Designing a nanobody against a molybdopterin synthase sulfur carrier subunit

The target is the sulfur carrier subunit of molybdopterin synthase from an unclassified Candidatus Aminicenantes bacterium. Its binding site spans largely hydrophobic strands, neighboring loops, part of a helix and the glycine-rich tail.

Target sequence: MTKVKVKLFGPFRDLFGGRELEFELPAEVRLRDLLRRLCDTSEREKQVFAGQEVLQPHVIIMKNGIPVPRPGGLETPLQDGDIIAIFPFLGGG

Starting nanobody sequence: QLQLVESGGGLVQAGGSMRLSCAASRNIAYGLTGWHRQAPGKQRELVAKIIDGLIYYADSVKGRFTISRDNTKNTVYLQMNSLKVEDTAVYYCAAEDLMEEKQYWGQGTQVTVSS

Co-folded model of the target and the binder:
């Protein structure tokens, strides 16, 4: 089992109901698998995804403090103890 | 602590160009960095920001200003073209450590656009 911590920032705290969540996932999972688990309502999915396999352009995701690639970030492999942080990159401050 | 030092400001005629630089005292490669400005009698406003290839510009500067970052020099730039009198302001460099939710500001550099 792979344990991953999710840290949430800005409006994502209200959307997901907390500052920090923890997930237990099967071994050898990708970021997309975590996000599908995290986005368990259509409102949550709509705020994070722009399409089936596409992140909203203003969603910043970091693995262990390093932004995931754009494009291809959803394929990022996850390991036990990883910290995933989700930040808004909204225009107009 | 992170220190930010702006340079490159001064007096320029309308229609002219100017480049601002912001040197950081340590690595900012994965941080959110940007420029704000404050005109006399107005609130400080966001001009541009950049993180990992994501770039935002205020509508008032879009197409005229370009933000860029040289991670080997820990320096953020603001290239300002087609300057207008309305661009006259003190320009502040800002950096944010998103994980720590901590902001750092430079002391500002004056940009004056004369007609």
């Amino acid at each position: 089992m792979t344990k991953v911590k999710v840290k949430l920032f800005g409006p994502f705290r209200d959307l997901f109901g907390g500052r920090e969540l923890e997930f237990e996932l099967p071994a050898e999972v990708r970021l997309r698998d975590l996000l599908r688990r995290l986005c368990d309502t259509s409102e949550r999915e709509k705020q994070v995804f722009a399409g089936q396999e596409v992140l909203q352009p203003h969603v910043i995701i970091m693995k262990n403090g390093i932004p995931v690639p754009r494009p291809g970030g959803l394929e990022t492999p996850l390991q036990d103890g990883d910290i995933i942080a989700i930040f808004p990159f909204l225009g107009g401050g | 602590q992170l220190q930010l030092v702006e340079s490159g400001g001064g007096l320029v005629q309308a229609g002219g160009s100017m480049r601002l630089s912001c040197a950081a005292s340590r690595n900012i490669a994965y941080g959110l960095t940007g420029w704000h400005r404050q005109a006399p009698g107005k609130q400080r406003e966001l001009v541009a920001k950049i993180i990992d290839g994501l770039i935002y510009y205020a509508d008032s500067v879009k197409g005229r200003f370009t933000i860029s970052r040289d991670n080997t020099k820990n320096t953020v730039y603001l290239q300002m073209n087609s300057l207008k009198v309305e661009d006259t302001a003190v320009y502040y460099c800002a950096a944010e450590d998103l994980m720590e939710e901590k902001q750092y500001w430079g002391q500002g550099t004056q940009v004056t656009v004369s007609s």

Residues are numbered sequentially along each chain, not by an antibody scheme. Every complex here is modeled, so structures and outcomes alike are predictions rather than measurements. Each mutant is made from the running best, initially the starting nanobody, and its substitutions carry forward only if it ranks higher.

1. What happens with Asp52→Tyr in the binder's CDR2 loop and Leu98→Met in CDR3, where the old residues touch target Pro67 and Phe87, respectively? Computed binding goes down. The mutant has no reliable pose, so neither substitution can be singled out.

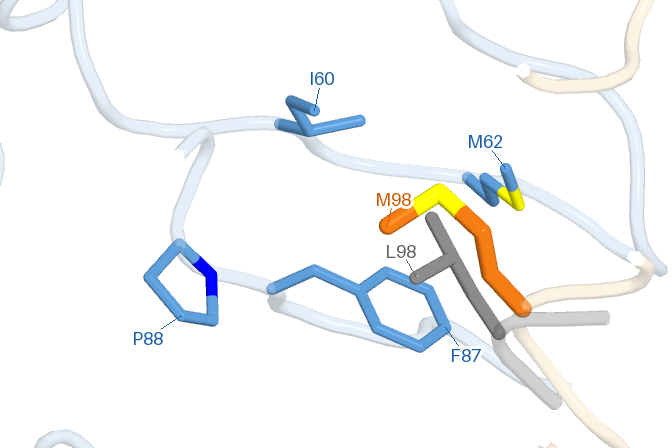
Leu98→Met is shown with the old side chain gray, the new one orange, and target Ile60, Met62, Phe87 and Pro88 blue. These views use one predicted model apiece and draw its polar contacts as dashes; the description keeps to bonds found in a majority of the models.

2. How do Lys49→Phe, Leu54→Ile and Glu101→Ile fare together? In CDR2, Lys49 touches target Phe89 and hydrogen-bonds to the Leu90 backbone, while Leu54 meets target Ile60, Arg70 and Phe89. In CDR3, Glu101 rests on target Phe9 and forms a salt bridge with Arg13. Predicted affinity falls sharply. No dependable pose emerges, but losing the polar interactions of lysine and glutamate is a plausible cost.

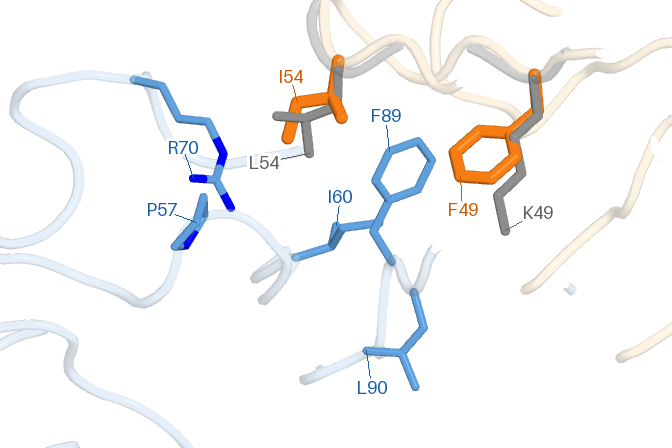
Leu54→Ile and Lys49→Phe are overlaid on the earlier pose beside target Ile60, Arg70, Phe89 and Leu90.

3. What of Ile51→Thr, at a CDR2 contact with target Ile60 and Phe89, together with Glu101→Asp, at the salt bridge to target Arg13? This mutant ranks far lower and cannot be placed with confidence. Threonine may be too polar for the hydrophobic patch, and aspartate, though still negative, may lack the reach of glutamate.

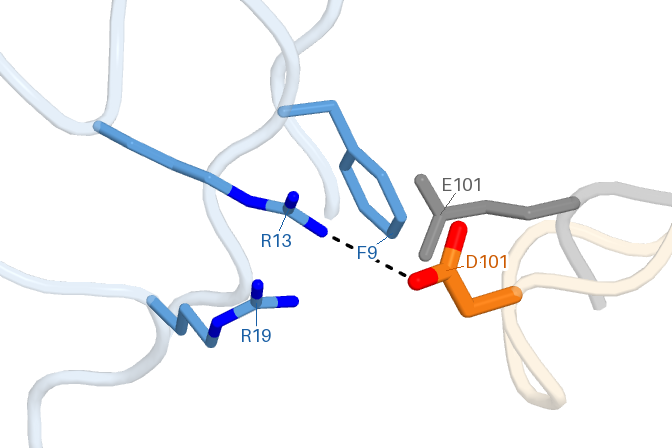
Glu101→Asp appears with target Phe9, Arg13 and Arg19.

4. Where do Tyr56→Gln, Leu98→Tyr and Met99→Val lead? Tyr56 in CDR2 lies against target Phe89 and Gly91 and hydrogen-bonds to the Gly92 backbone. Leu98 touches target Phe87, and Met99 covers target Met62, Ala85 and Phe87. Computed binding is about the same, so the running best stays. Gln56 keeps the packing but loses the hydrogen bond, Tyr98 adds target Phe9 and Met62, and Val99 trades the old contacts for target Asn64 and a backbone hydrogen bond to Lys7. Gains and losses may cancel.

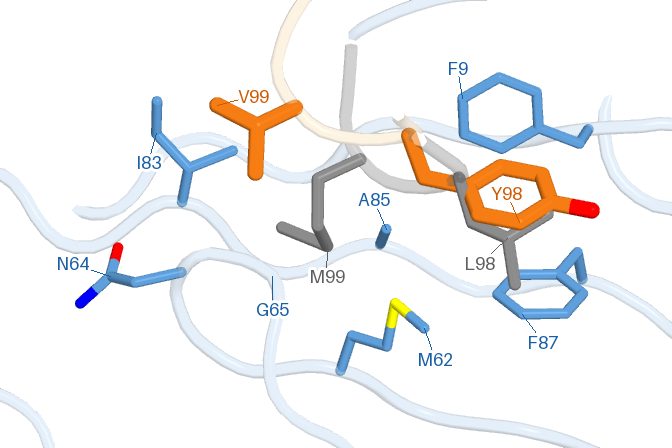
Met99→Val and Leu98→Tyr are shown near target Phe9, Met62, Asn64 and Phe87, with the old binder overlaid on the new pose.

5. What follows from Met99→Pro, over target Met62, Ala85 and Phe87, plus Gln103→Thr, at a CDR3 position with no lasting target contact? The result is a poorer predicted binder. Without a trustworthy pose, the cause remains open.

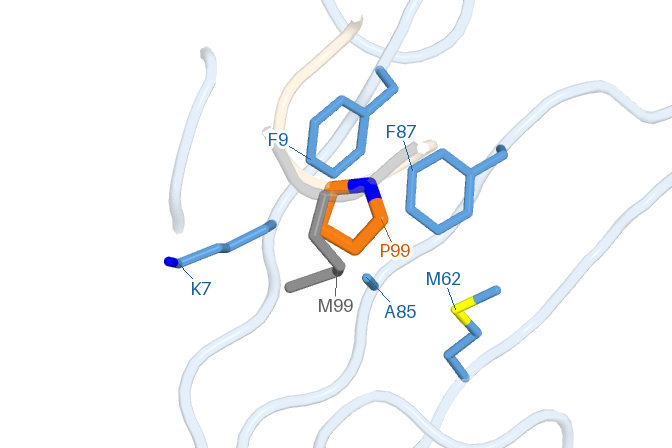
Met99→Pro is drawn among target Lys7, Met62, Ala85 and Phe87.

6. How does Met99→Pro do alongside Ile51→Phe and Leu98→Val? Ile51 touches target Ile60 and Phe89, Leu98 and Met99 share target Phe87, and Met99 also reaches target Met62 and Ala85. Predicted affinity rises, and this becomes the running best. Phe51 keeps the old contacts and adds target Met62 and Pro67, Val98 adds target Phe9, and Pro99 retains methionine's partners. Fuller hydrophobic coverage is a likely reason, though no substitution is isolated. Pro99 also appears in the previous mutant, so a combination's outcome is no verdict on each part.

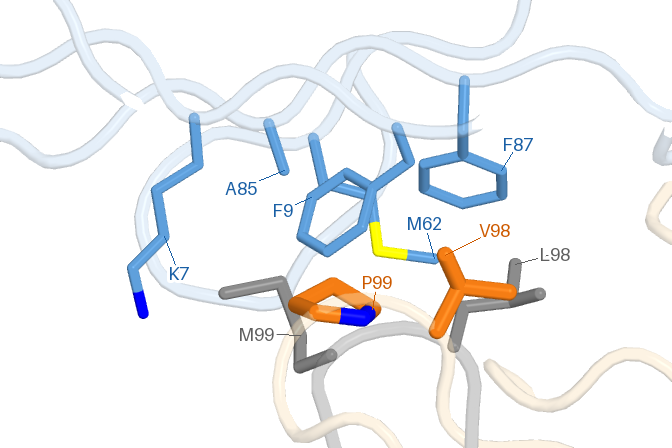
Met99→Pro and Leu98→Val appear with target Phe9, Met62, Ala85 and Phe87.

7. What is the effect of Tyr30→Phe in CDR1, against target Ile66 and Pro67, with Leu54→His, against target Ile60, Arg70 and Phe89? The pair brings a predicted loss. Phe30 keeps the same partners, whereas His54 hydrogen-bonds to the target's Pro57 backbone but leaves Ile60 and Arg70. The new bond may not repay the lost packing.

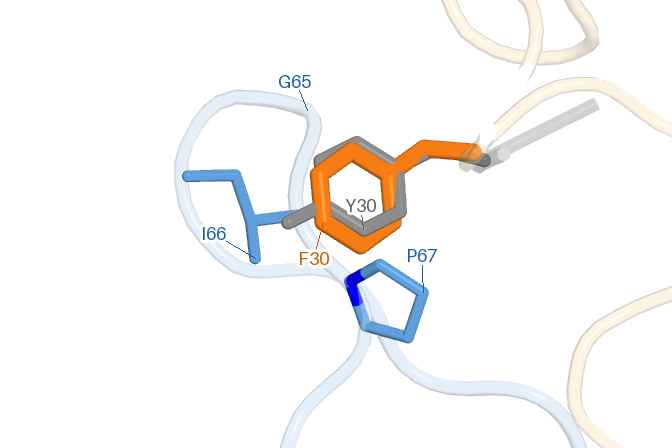
Tyr30→Phe sits beside target Gly65, Ile66 and Pro67.

8. What about Phe51→Val with Val98→Leu? Phe51 spans target Ile60, Met62, Pro67 and Phe89, and Val98 touches target Phe9 and Phe87. Computed binding drops steeply, and no convincing pose remains. Leucine merely restores the starting residue, so suspicion falls mainly on valine, which is probably too small to replace the ring.

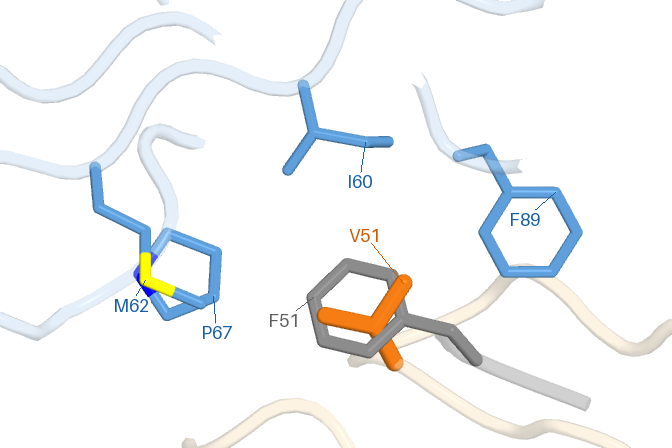
Phe51→Val is shown with target Ile60, Met62, Pro67 and Phe89.

9. How does the design respond to Phe51→Leu and Leu54→Trp? Both old residues touch target Ile60 and Phe89, with Phe51 also on target Met62 and Pro67 and Leu54 on target Arg70. It ranks far lower. The pose shifts, Leu51 exchanges target Pro67 for Phe87, and Pro99 loses target Phe87. Trp54 keeps leucine's partners and hydrogen-bonds to the target's Pro57 backbone. These contacts hardly explain so large a loss, though the redistributed bulk may spoil the fit.

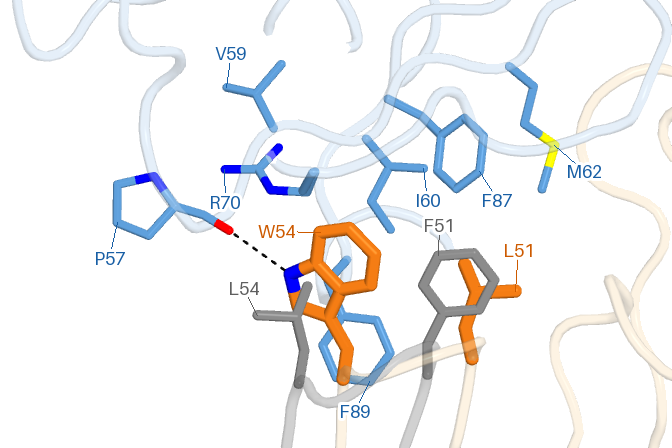
Leu54→Trp and Phe51→Leu appear among target Pro57, Ile60, Met62, Arg70, Phe87 and Phe89.

10. What comes of Ile50→Val, where the binder only grazes target Phe89, and Leu54→Ile, where it meets target Ile60, Arg70 and Phe89? Predicted affinity falls. Val50 still grazes Phe89, but Ile54 keeps only Phe89 of leucine's partners. Isoleucine branches nearer the backbone, which may keep it from the rest of this patch.

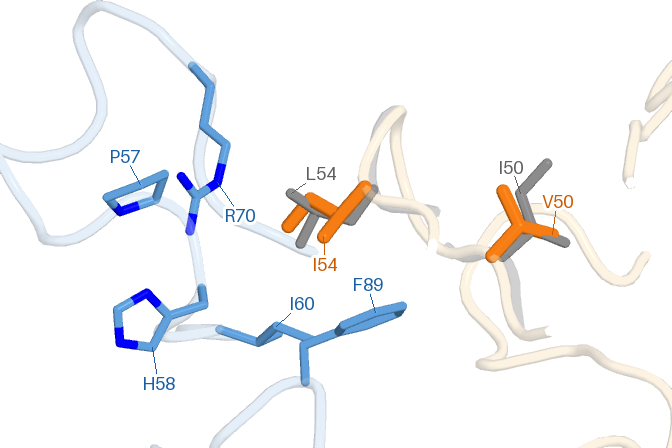
Leu54→Ile and Ile50→Val are drawn near target Ile60, Arg70 and Phe89.

11. How do Tyr56→Ile and Glu101→Trp play out? Tyr56 now lies on target Phe89 and Leu90, while Glu101 touches target Phe9 and forms salt bridges with Arg13 and Arg19. The predicted loss is large, and the pose is uncertain. Tryptophan cannot supply the negative charge those arginines probably favor, and isoleucine may fit the tail less well than a flat ring.

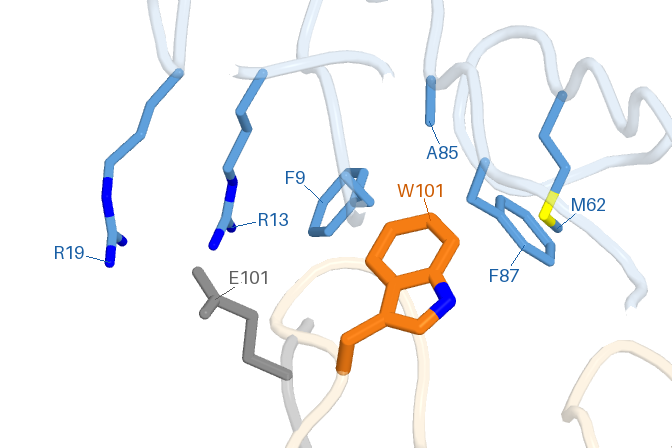
Glu101→Trp is shown with target Phe9, Arg13 and Arg19.

12. What happens when Asp52→Thr joins Tyr56→Phe? Asp52 now forms a salt bridge with target Arg70, and Tyr56 touches target Phe89 and Leu90. This is a much poorer predicted binder. Thr52 touches target Pro67 with no salt bridge, Phe56 meets target Phe89 and Gly91, and Pro99 loses target Phe87. The missing charge, the missing tyrosine hydroxyl or both could be responsible.

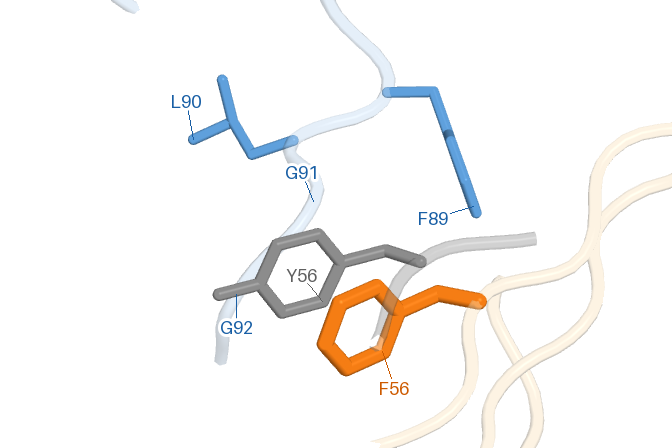
Tyr56→Phe lies beside target Phe89, Leu90, Gly91 and Gly92.

13. Where does a mutant with Leu54→Asp and Glu101→Gln land? Leu54 contacts target Ile60, Arg70 and Phe89, and Glu101 contacts target Phe9, Arg13 and Arg19. It ranks far lower, with no reliable pose. Aspartate might seem a partner for Arg70, but probably suits the hydrophobic neighbors poorly. Glutamine keeps glutamate's size without the charge needed for salt bridges.

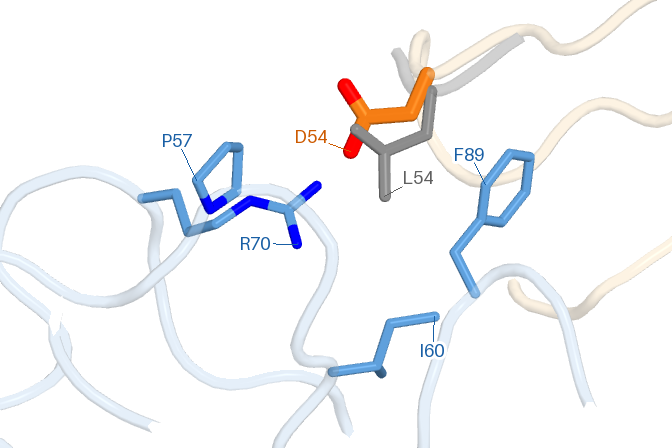
Leu54→Asp is overlaid on the earlier pose near target Pro57, Ile60, Arg70 and Phe89.

14. What of Tyr30→Trp, against target Ile66 and Pro67, with Leu54→Arg, against target Ile60, Arg70 and Phe89? Computed binding goes up, giving a new running best. Trp30 only brushes target Met62 and Gly65. Arg54 preserves leucine's contacts and hydrogen-bonds to the target backbone at Pro57 and Val59. That blend of packing and bonding may outweigh the nearby positive charge of Arg70, although Trp30 could also contribute.

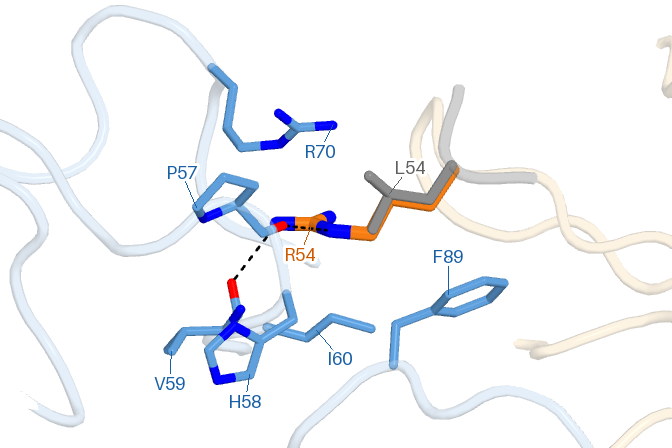
Leu54→Arg appears with target Pro57, Val59, Ile60, Arg70 and Phe89.

15. What do Lys49→Leu and Tyr56→Ala do? Lys49 touches target Phe89 and hydrogen-bonds to the Leu90 backbone, while Tyr56 lies along target Phe89, Gly91 and Gly92. Predicted affinity plunges, and the mutant cannot be placed reliably. Leucine's side chain offers no hydrogen bond and alanine's offers little surface, so the hold on the tail probably suffers.

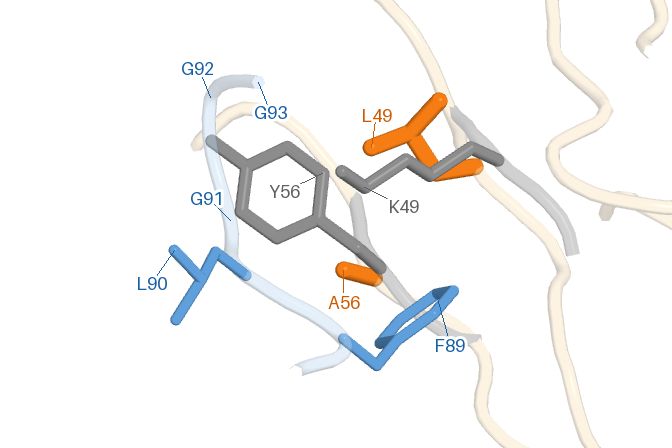
Tyr56→Ala and Lys49→Leu are overlaid on the earlier pose beside target residues Phe89 through Gly93.

16. How do Gly31→Tyr in CDR1 and Glu100→Arg in CDR3 fare, when Gly31 has no steady partner and Glu100 only brushes target Lys7? They bring a predicted gain, and both join the running best. Neither new residue makes a lasting target contact, but Trp30 now settles on target Ile66 and Pro67. Direct contacts do not explain the gain, though Tyr31 may help position its neighbor.

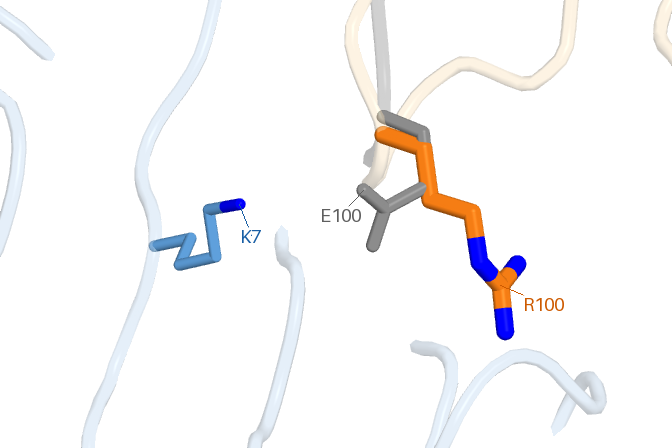
Glu100→Arg is shown with target Lys7.

17. What results from Asp52→Ser, Arg54→Val and Val98→Phe? Asp52 touches target Pro67 and holds Arg70 by a salt bridge and a backbone hydrogen bond. Arg54 bonds to target Pro57 and Val59 and lies against Ile60, Arg70 and Phe89, while Val98 touches target Phe9 and Phe87. Computed binding falls sharply, leaving no dependable pose. Losing the polar network in CDR2 is a plausible cause, and crowding by Phe98 is less certain, since tyrosine fits there in an earlier mutant.

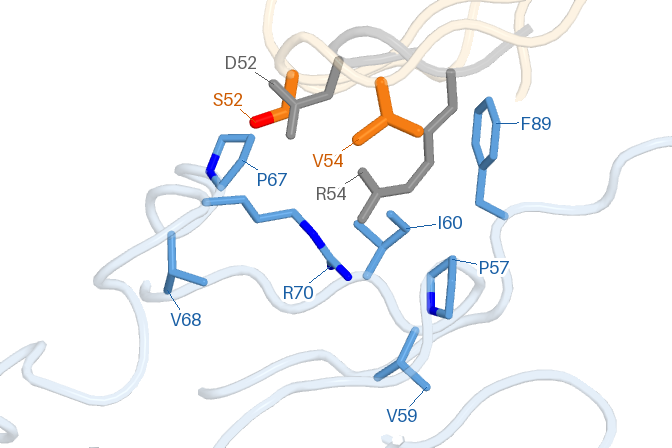
Arg54→Val and Asp52→Ser appear among target Pro57, Val59, Ile60, Pro67 and Arg70.

The overall best is mutant 16, a far better predicted binder than the starting nanobody, with a confidently modeled interface. It carries Tyr30→Trp, Gly31→Tyr, Ile51→Phe, Leu54→Arg, Leu98→Val, Met99→Pro and Glu100→Arg.

Final sequence: QLQLVESGGGLVQAGGSMRLSCAASRNIAWYLTGWHRQAPGKQRELVAKIFDGRIYYADSVKGRFTISRDNTKNTVYLQMNSLKVEDTAVYYCAAEDVPREKQYWGQGTQVTVSS

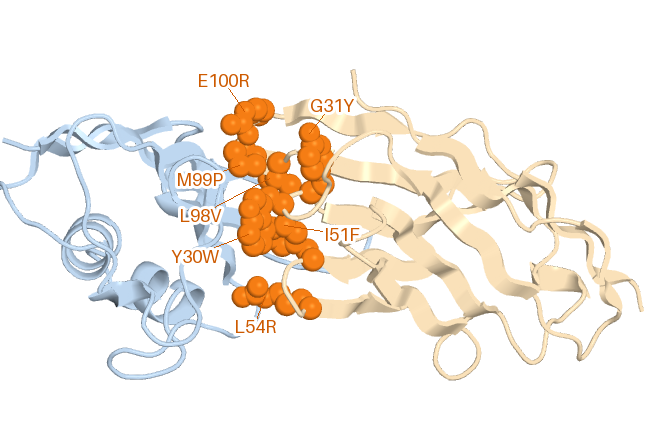
The final complex is shown with the target pale blue, the binder pale orange and the side chains that differ from the start as orange spheres.

What does this target want from a binder? Because every mutant combines substitutions, the preferences at single positions are inferences. The predictions favor a hydrophobic center, with an aromatic ring at binder position 51 covering target Ile60, Met62, Pro67, Phe87 and Phe89. The compact, nonpolar Val98 and Pro99 extend that cover to target Phe9 and Ala85, and an aromatic residue at position 30 rests on target Ile66 and Pro67.

Around this center, the predictions favor specific polar partners: Asp52 for target Arg70, Glu101 for target Arg13 and Arg19, and Lys49 with Tyr56 for the target's tail. Position 54 appears to suit a long side chain such as arginine, which can pack against target Ile60 while hydrogen-bonding to nearby backbone. The substitutions to avoid are those that accompany predicted losses: shrinking Phe51, shortening or neutralizing Glu101, removing the charge of Asp52, making Lys49 hydrophobic, replacing Tyr56 with a nonpolar residue, or placing an acidic or beta-branched side chain at position 54.